# Antibody Fv variants against a Corallincola DUF6471 domain-containing protein

Target, the DUF6471 domain-containing protein from Corallincola: MTTDTPPAFDSVIKRLVRTMMAQSGMTYAELSKQLYLQFGTTQLDNNLRSKVNKGKMSADLFIQILSVCKFSVSPEIVKQVIEATQSQ

Starting Fv, numbered sequentially along each chain: VH: QVQLQQSGAEVMKPGASVKISCKGTGYTFTKSVIEWVKQRPGHGLERIGEIFLPFDDTNYNEKFRGKATFTADKSSKTAYMQLSSLTSEDSAVYYCARITVGREFTAYWGQGTSVTVSS VL: DVLMTQTPLSLPVSLGDQASISCRSSQSLDNFLGNSFLEWYLQKPGQSPKLLIYKASNRFSGVPDRFSGSGSGTDFTLKISRVEAEDLGVYYCFQRSNTPSTFGGGTKLEIK

All structures here are computed, and all binding effects are predictions from those structures rather than measurements.

## The heavy-chain loops and the target's Lys33–Leu37 stretch

The VH Phe52→Met + VH Gly102→Asn variant's affinity probably sinks far below that of the starting design, the first incumbent. In that design, VH Phe52 of CDR-H2 rests against target Lys33 and Leu37, and VH Gly102 of CDR-H3 forms a backbone-to-backbone hydrogen bond with the same leucine. The variant cannot be placed reliably on the target, so its contacts are unknown. Methionine trades a flat ring for a flexible chain, and asparagine restricts a backbone that glycine leaves free; either could disturb the fit around target Leu37.

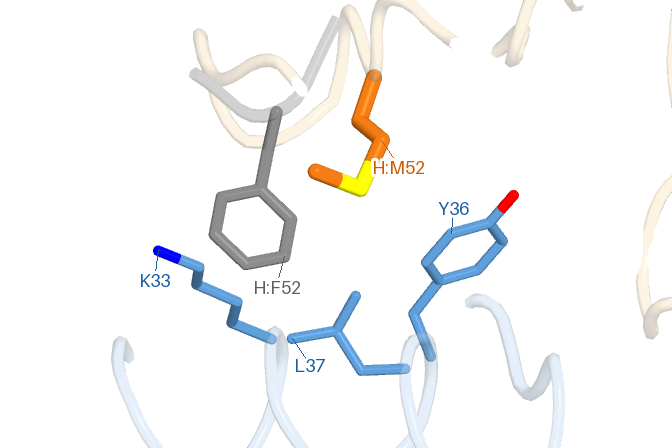
VH Phe52→Met beside target Lys33, Tyr36 and Leu37, with the old side chain in gray, the new one in orange and target residues in blue. The close-ups each come from a single predicted structure, whose polar contacts are dashed; the text goes by what most predictions agree on, which may be fewer bonds.

Scoring VH Phe52→Leu + VL Asp30→Ser suggests much poorer binding to the target. Again no dependable pose emerges. VL Asp30, in CDR-L1, only grazes target Lys70 in the incumbent, so suspicion falls more on the loss of the VH Phe52 ring. Leucine is hydrophobic but offers less flat surface to target Lys33 and Leu37. Removing a negative charge near a lysine may also contribute.

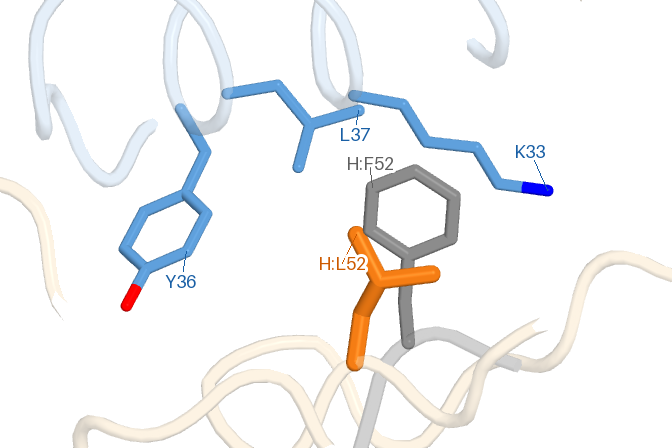
VH Phe52→Leu with target Lys33, Tyr36 and Leu37.

For VH Val33→Met + VH Phe52→Gln, predicted affinity decreases relative to the incumbent. VH Val33, in CDR-H1, lies against target Tyr36 and Leu37, sharing the leucine with VH Phe52. The variant's position is uncertain, but a longer side chain and a polar amide may both be awkward on this largely nonpolar patch.

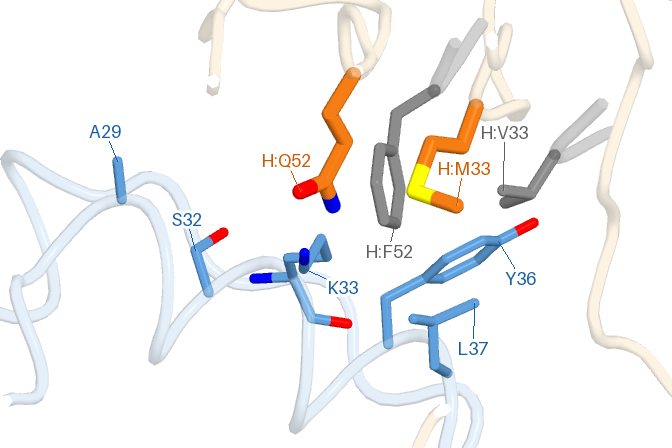
VH Phe52→Gln and VH Val33→Met with target Ala29, Ser32, Lys33, Tyr36 and Leu37.

With VH Phe52→Glu + VH Thr100→Phe + VH Glu104→Asn, predicted binding weakens sharply. All three original residues border target Leu37: VH Phe52 and Glu104 press against it, while VH Thr100 just brushes it. Glutamate might in principle pair with target Lys33, but the model settles on no binding arrangement. A charge beside the leucine, new bulk in CDR-H3 and a shorter side chain at VH 104 are all possible causes.

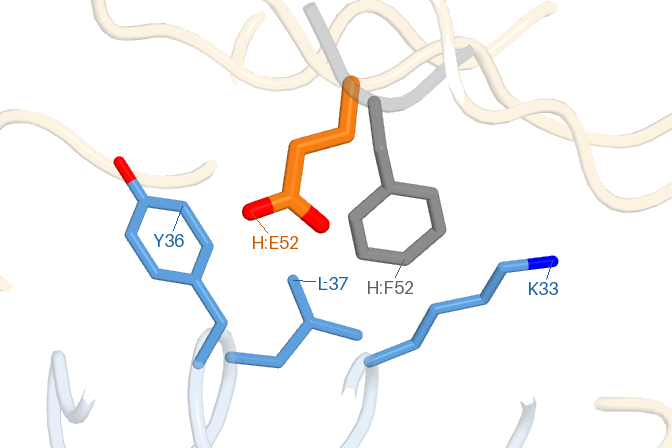
VH Phe52→Glu, with the variant laid onto the earlier design's pose, near target Lys33, Tyr36 and Leu37.

When VH Thr100→Asn + VH Val101→Ile is modeled, the complex with the target is destabilized. In the incumbent, VH Val101 sits against target Tyr36, and VH Thr100 has only its slight contact with target Leu37. Both mutations are chemically modest, yet the variant has no trustworthy pose. The contacts do not explain this, though CDR-H3 may be sensitive to small changes in shape.

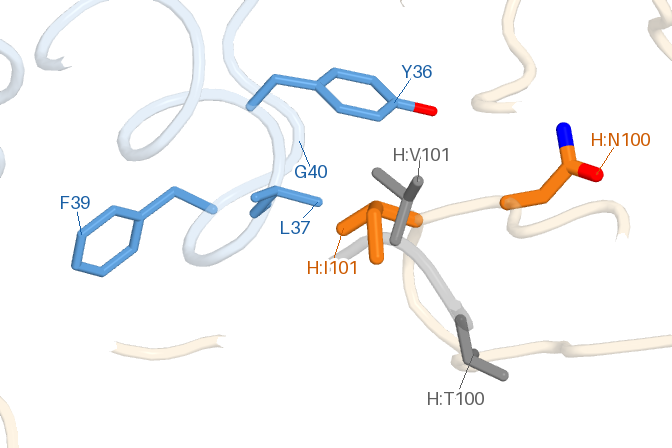
VH Val101→Ile and VH Thr100→Asn with target Tyr36, Leu37, Phe39 and Gly40.

The VH Asp57→Phe + VH Glu104→Asp variant's affinity probably falls far below the incumbent's. VH Asp57, in CDR-H2, lies along target Lys33 and forms a salt bridge with it, which phenylalanine cannot do. Aspartate at VH 104 keeps the charge but has less reach toward target Leu37. Either loss could matter, and the pose is too uncertain to inspect.

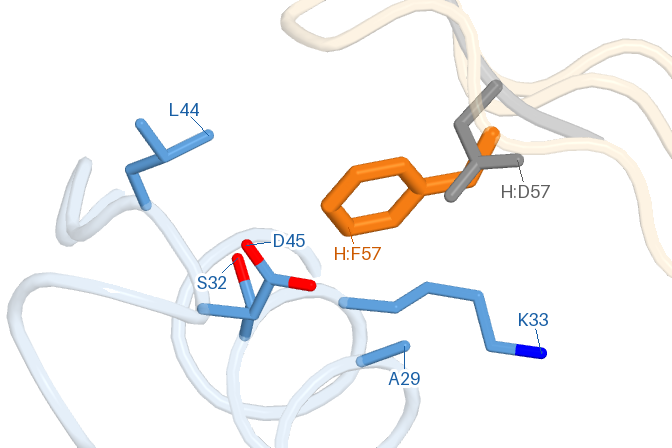
VH Asp57→Phe with target Ala29, Ser32, Lys33, Leu44 and Asp45.

Scoring VH Phe52→Leu + VH Arg103→Ile + VL Ser97→Ile suggests poorer binding. This variant does have a readable interface. VH Leu52 keeps contact with target Lys33 but loses Leu37, and VH Ile103 gives up the arginine's faint contact with that leucine. In CDR-L3, VL Ile97 exchanges the serine's hydrogen bond to target Lys70 for a backbone hydrogen bond to target Gln34 and contact with Gln38.

Some contacts appear elsewhere, including one between VH Val101 and target Gly40. However, VH Val33 also leaves target Leu37, and VH Thr58 and Asn59 lose hydrogen bonds to target Lys33 and Glu30, respectively. A looser hold on this helix plausibly outweighs the gains.

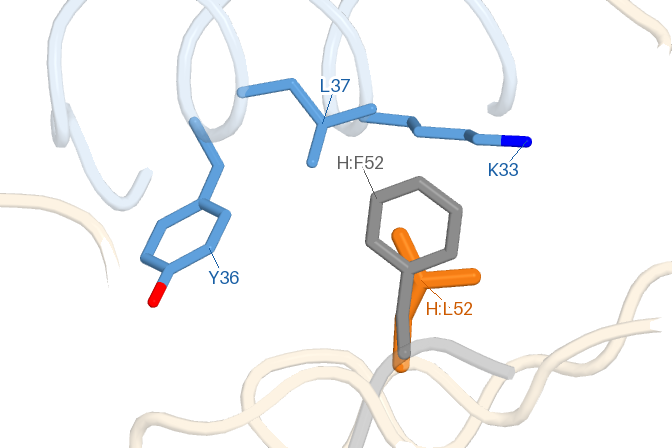
VH Phe52→Leu alongside target Lys33, Tyr36 and Leu37.

For VH Val101→Leu + VH Glu104→Arg, predicted affinity drops steeply relative to the incumbent. The original residues meet target Tyr36 and Leu37, respectively. Leucine moves the branch point outward, while arginine reverses the charge and adds length next to VH Arg103. No convincing complex forms in the model, consistent with CDR-H3 having limited tolerance here.

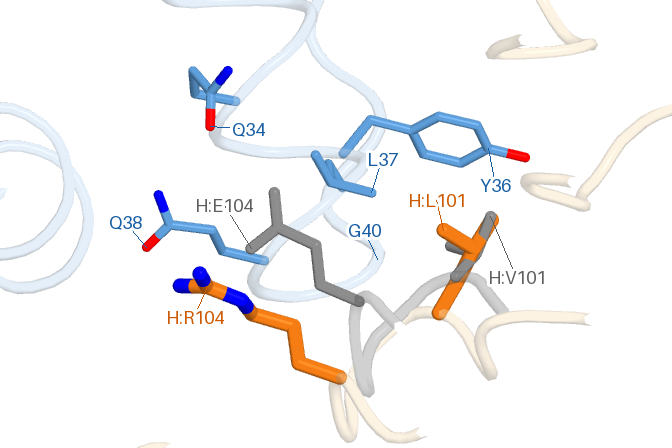
VH Glu104→Arg and VH Val101→Leu with target Gln34, Tyr36, Leu37, Gln38 and Gly40.

## The light-chain loops around target Lys70 and Glu30

With VH Gly102→Ala + VL Asp30→Leu + VL Ser97→Leu, predicted binding holds about steady. VH Ala102 loses the backbone hydrogen bond to target Leu37, and VL Leu30 makes no lasting contact. VL Leu97 leans against target Lys70, where serine had made a hydrogen bond.

The pose shifts. VH Glu50 gains a salt bridge to target Lys33 and VH Phe52 reaches target Ser32, while VH Val33 and Pro54 leave target Tyr36 and VH Phe52 leaves target Leu37. Gains and losses appear to cancel, suggesting that the VH Gly102 hydrogen bond is replaceable. The starting design remains the incumbent.

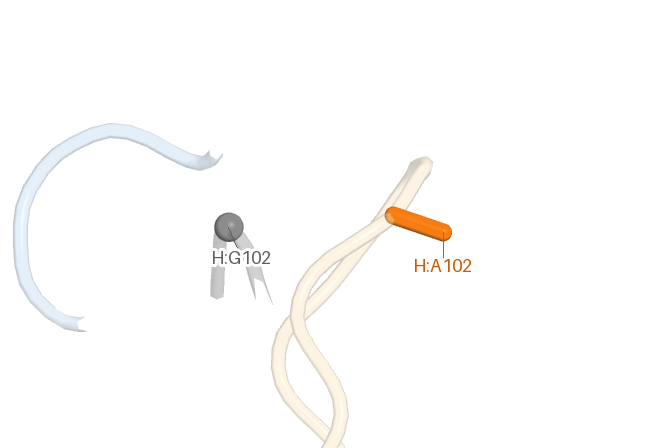
VH Gly102→Ala, with the old binder laid onto the new pose and no target residue close enough to be drawn.

When VL Leu29→Asp + VL Thr99→Leu is modeled, the complex with the target is stabilized. VL Leu29 has no persistent contact, whereas the new aspartate hydrogen-bonds to target Lys70 through the backbone, as does the neighboring VL Asp30. Because these are backbone bonds, the benefit may come from how CDR-L1 sits rather than from the added charge.

In CDR-L3, VL Leu99 gives up the threonine's hydrogen bond to target Glu30 but spreads across target Met26, Glu30 and Gln34. Polar residues have nonpolar carbon stems, which a leucine can cover. VH Phe55 also picks up target Ser32. Both mutations carry forward into the new incumbent, though their separate contributions are unknown.

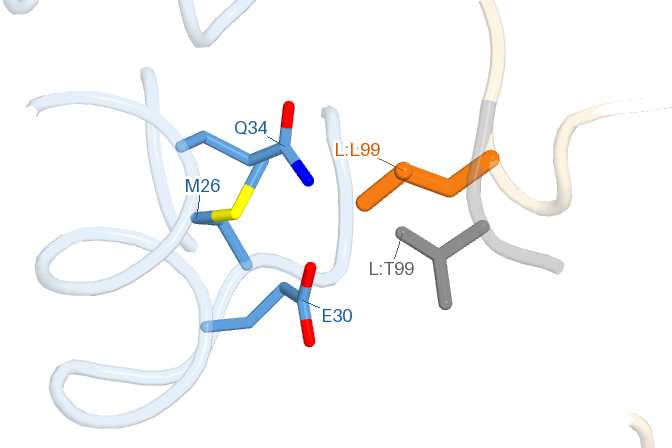
VL Thr99→Leu with target Met26, Glu30 and Gln34.

## The heavy-chain face from target Ala29 to Asp45

The VH Lys31→Phe + VH Phe55→Ile + VH Ile99→Met variant's affinity probably rises above the incumbent's. VH Phe31, in CDR-H1, keeps the lysine's backbone hydrogen bond to target Tyr36 and adds side-chain contact with target Tyr36, Thr42 and Leu44, a surface well suited to a ring. VH Ile55 retains target Leu44 but trades Ser32, Lys33 and Tyr36 for Ala29 and Asp45. VH Met99 only skims target Tyr36 and Leu37, where isoleucine sat firmly against the leucine.

The pose shifts here too. VH Val33 and Glu50 come against target Lys33, and VH Glu50 also approaches the like-charged target Glu30. VH Val33 and Pro54 leave target Tyr36, and VH Phe52 leaves target Leu37. The new ring may take over the covering of that tyrosine, but the gain belongs to the set, and all three mutations are kept.

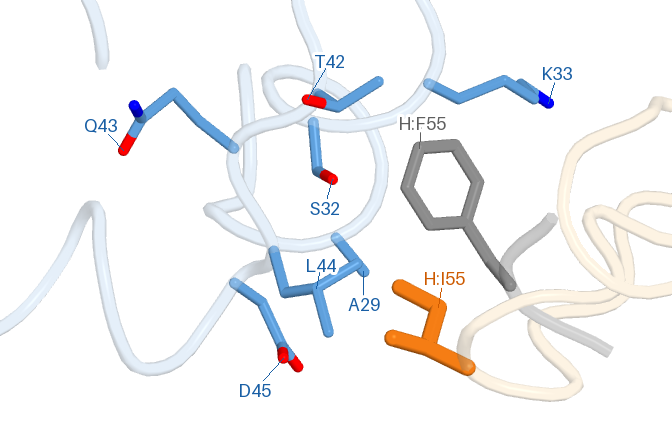
VH Phe55→Ile with target Ala29, Ser32, Lys33, Thr42, Gln43, Leu44 and Asp45.

Scoring VH Val33→Ile + VH Phe105→Trp suggests much poorer binding. Locally, little looks amiss: VH Ile33 meets target Lys33 and Leu37 just as valine does, and VH Trp105 turns a marginal contact with that leucine into a full one. The losses are in the other chain, where VL Phe32 leaves target Leu66 and VL Leu33 leaves target Ser67. Extra bulk near target Leu37 may prop the Fv away from the surface that CDR-L1 covers.

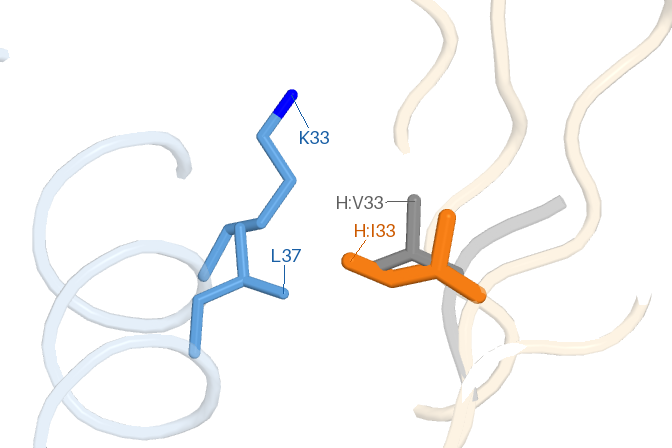
VH Val33→Ile with target Lys33 and Leu37.

## CDR-H2 charges and the CDR-L1 surface

For VH Glu50→Asp + VL Asp30→Trp, predicted affinity increases relative to the incumbent. The shorter VH Asp50 preserves the salt bridge and packing with target Lys33 while no longer crowding the negative target Glu30. VL Trp30 retains the backbone hydrogen bond to target Lys70 and lays its broad ring against target Lys70, Phe71 and Ser72, surface that leucine did not engage in an earlier background.

VL Leu99 also regains contact with target Gln34, although framework VH Arg47 now lies near the like-charged target Lys33. Relief of acidic repulsion and added aromatic packing could both contribute, and the pair joins the incumbent.

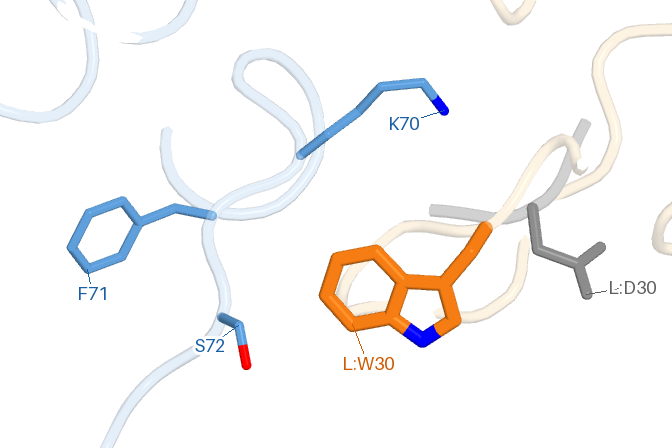
VL Asp30→Trp with target Lys70, Phe71 and Ser72.

With VH Asp57→Leu + VL Asn31→Thr + VL Phe37→Ser, predicted binding weakens greatly. By now VH Asp57 sits against target Ala29, close to the like-charged Glu30. Leucine removes that repulsion and touches target Ala29 and Lys33, which looks harmless. However, VL Thr31 loses the asparagine's hydrogen bond and packing with target Ser67, and VL Ser37 loses the ring's contact with target Gln38.

The heavy chain shows mixed changes: VH Asn59 and Gly102 gain hydrogen bonds, while VH Asp50 loses packing on target Lys33 and VH Ile55 leaves target Leu44. The missing CDR-L1 contacts are the likelier cause, though they are not tested separately.

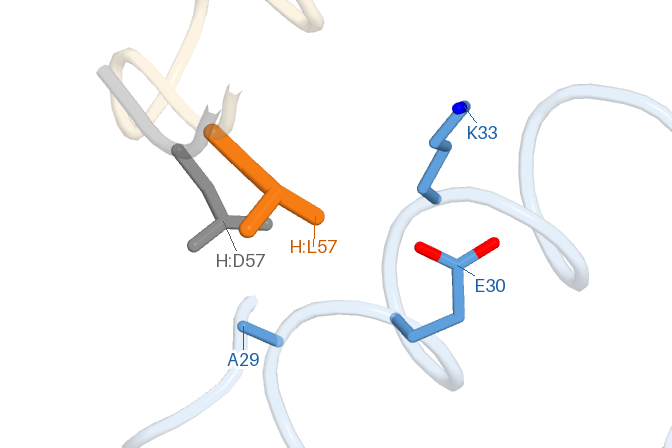
VH Asp57→Leu with target Ala29, Glu30 and Lys33.

When VH Phe52→Asn + VL Leu33→Ile + VL Phe37→Ser is modeled, the complex is strongly destabilized. In the incumbent, VH Phe52 covers target Ser32, Lys33 and Tyr36, VL Leu33 nestles against target Phe39, Ile63 and Ser67, and VL Phe37 meets target Gln38. The variant's placement is unresolved. Replacing a ring in each chain with a small polar group probably removes support on both sides at once.

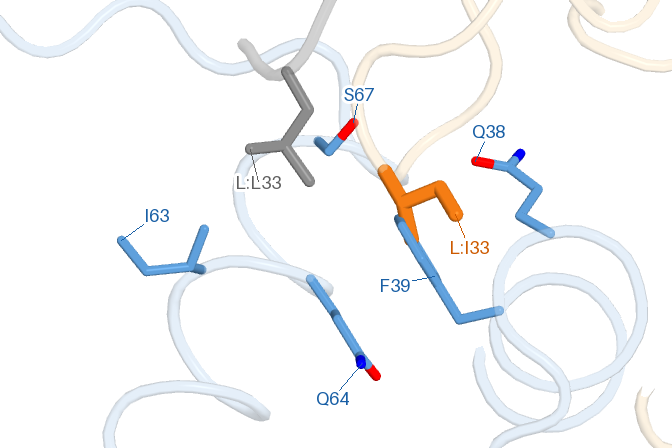
VL Leu33→Ile, with the variant laid onto the earlier design's pose, near target Gln38, Phe39, Ile63, Gln64 and Ser67.

The VL Phe32→Trp + VL Phe37→Pro variant's affinity probably sinks far below the incumbent's. VL Phe32 fits among target Ile63, Leu66, Ser67 and Val73. Tryptophan keeps only the leucine contact, though it adds a hydrogen bond to the backbone of target Phe71. VL Pro37 no longer reaches target Gln38. Nearby, VL Asp29 loses its hydrogen bond to target Lys70, and VL Trp30 comes off target Phe71 and Ser72. An oversized ring, a proline-constrained backbone or both may displace CDR-L1.

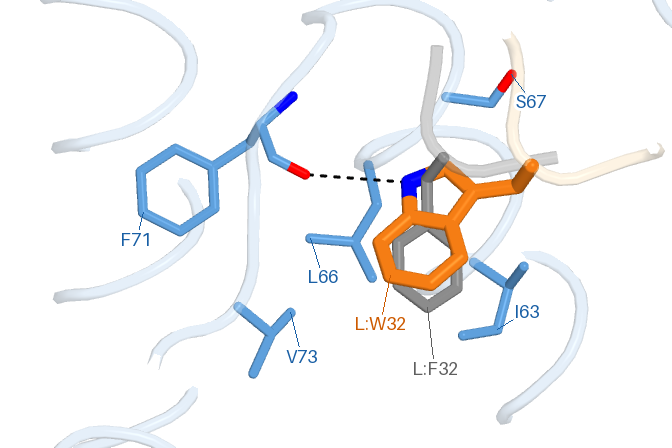
VL Phe32→Trp with target Ile63, Leu66, Ser67, Phe71 and Val73.

## The resulting interface

The best design overall, and the last incumbent, is: VH: QVQLQQSGAEVMKPGASVKISCKGTGYTFTFSVIEWVKQRPGHGLERIGDIFLPIDDTNYNEKFRGKATFTADKSSKTAYMQLSSLTSEDSAVYYCARMTVGREFTAYWGQGTSVTVSS VL: DVLMTQTPLSLPVSLGDQASISCRSSQSDWNFLGNSFLEWYLQKPGQSPKLLIYKASNRFSGVPDRFSGSGSGTDFTLKISRVEAEDLGVYYCFQRSNLPSTFGGGTKLEIK

It combines VH Lys31→Phe + Glu50→Asp + Phe55→Ile + Ile99→Met with VL Leu29→Asp + Asp30→Trp + Thr99→Leu. Its modeled interface is confident, and it is predicted to bind far better than the starting design.

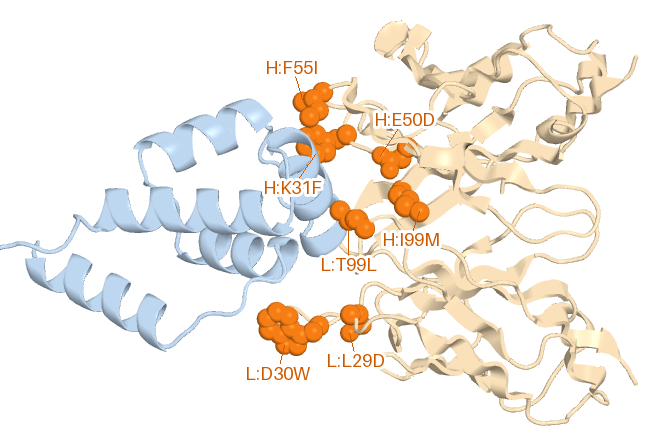
The whole final complex, with the target in pale blue, the binder in pale orange and the side chains that differ from the start as orange spheres.

Because every variant combines mutations, preferences at single positions are inferences. Around target Lys33, Tyr36 and Leu37, the predictions favor aromatic rings at VH 31 and 52, compact valines at VH 33 and 101, and a branched hydrophobic residue at VH 55 reaching target Leu44. A short acid at VH 50 pairs with target Lys33 while staying clear of Glu30.

On the light-chain side, they favor phenylalanine at VL 32 and leucine at VL 33 against the hydrophobic surface around target Ile63, with tryptophan at VL 30 over target Lys70 to Ser72. Target Lys70 also takes hydrogen bonds from VL 29, 30, 97 and 98. Asparagine at VL 31 suits target Ser67, phenylalanine at VL 37 suits target Gln38, and leucine at VL 99 covers target Glu30 and Gln34.

The predictions argue against replacing VH Phe52 or VL Phe37, since every variant that does so fares worse. They also discourage adding bulk around target Leu37 or at VL 32. Larger hydrophobic side chains look most useful at the edges of the interface, where they can cover unused target surface while keeping the existing backbone hydrogen bonds.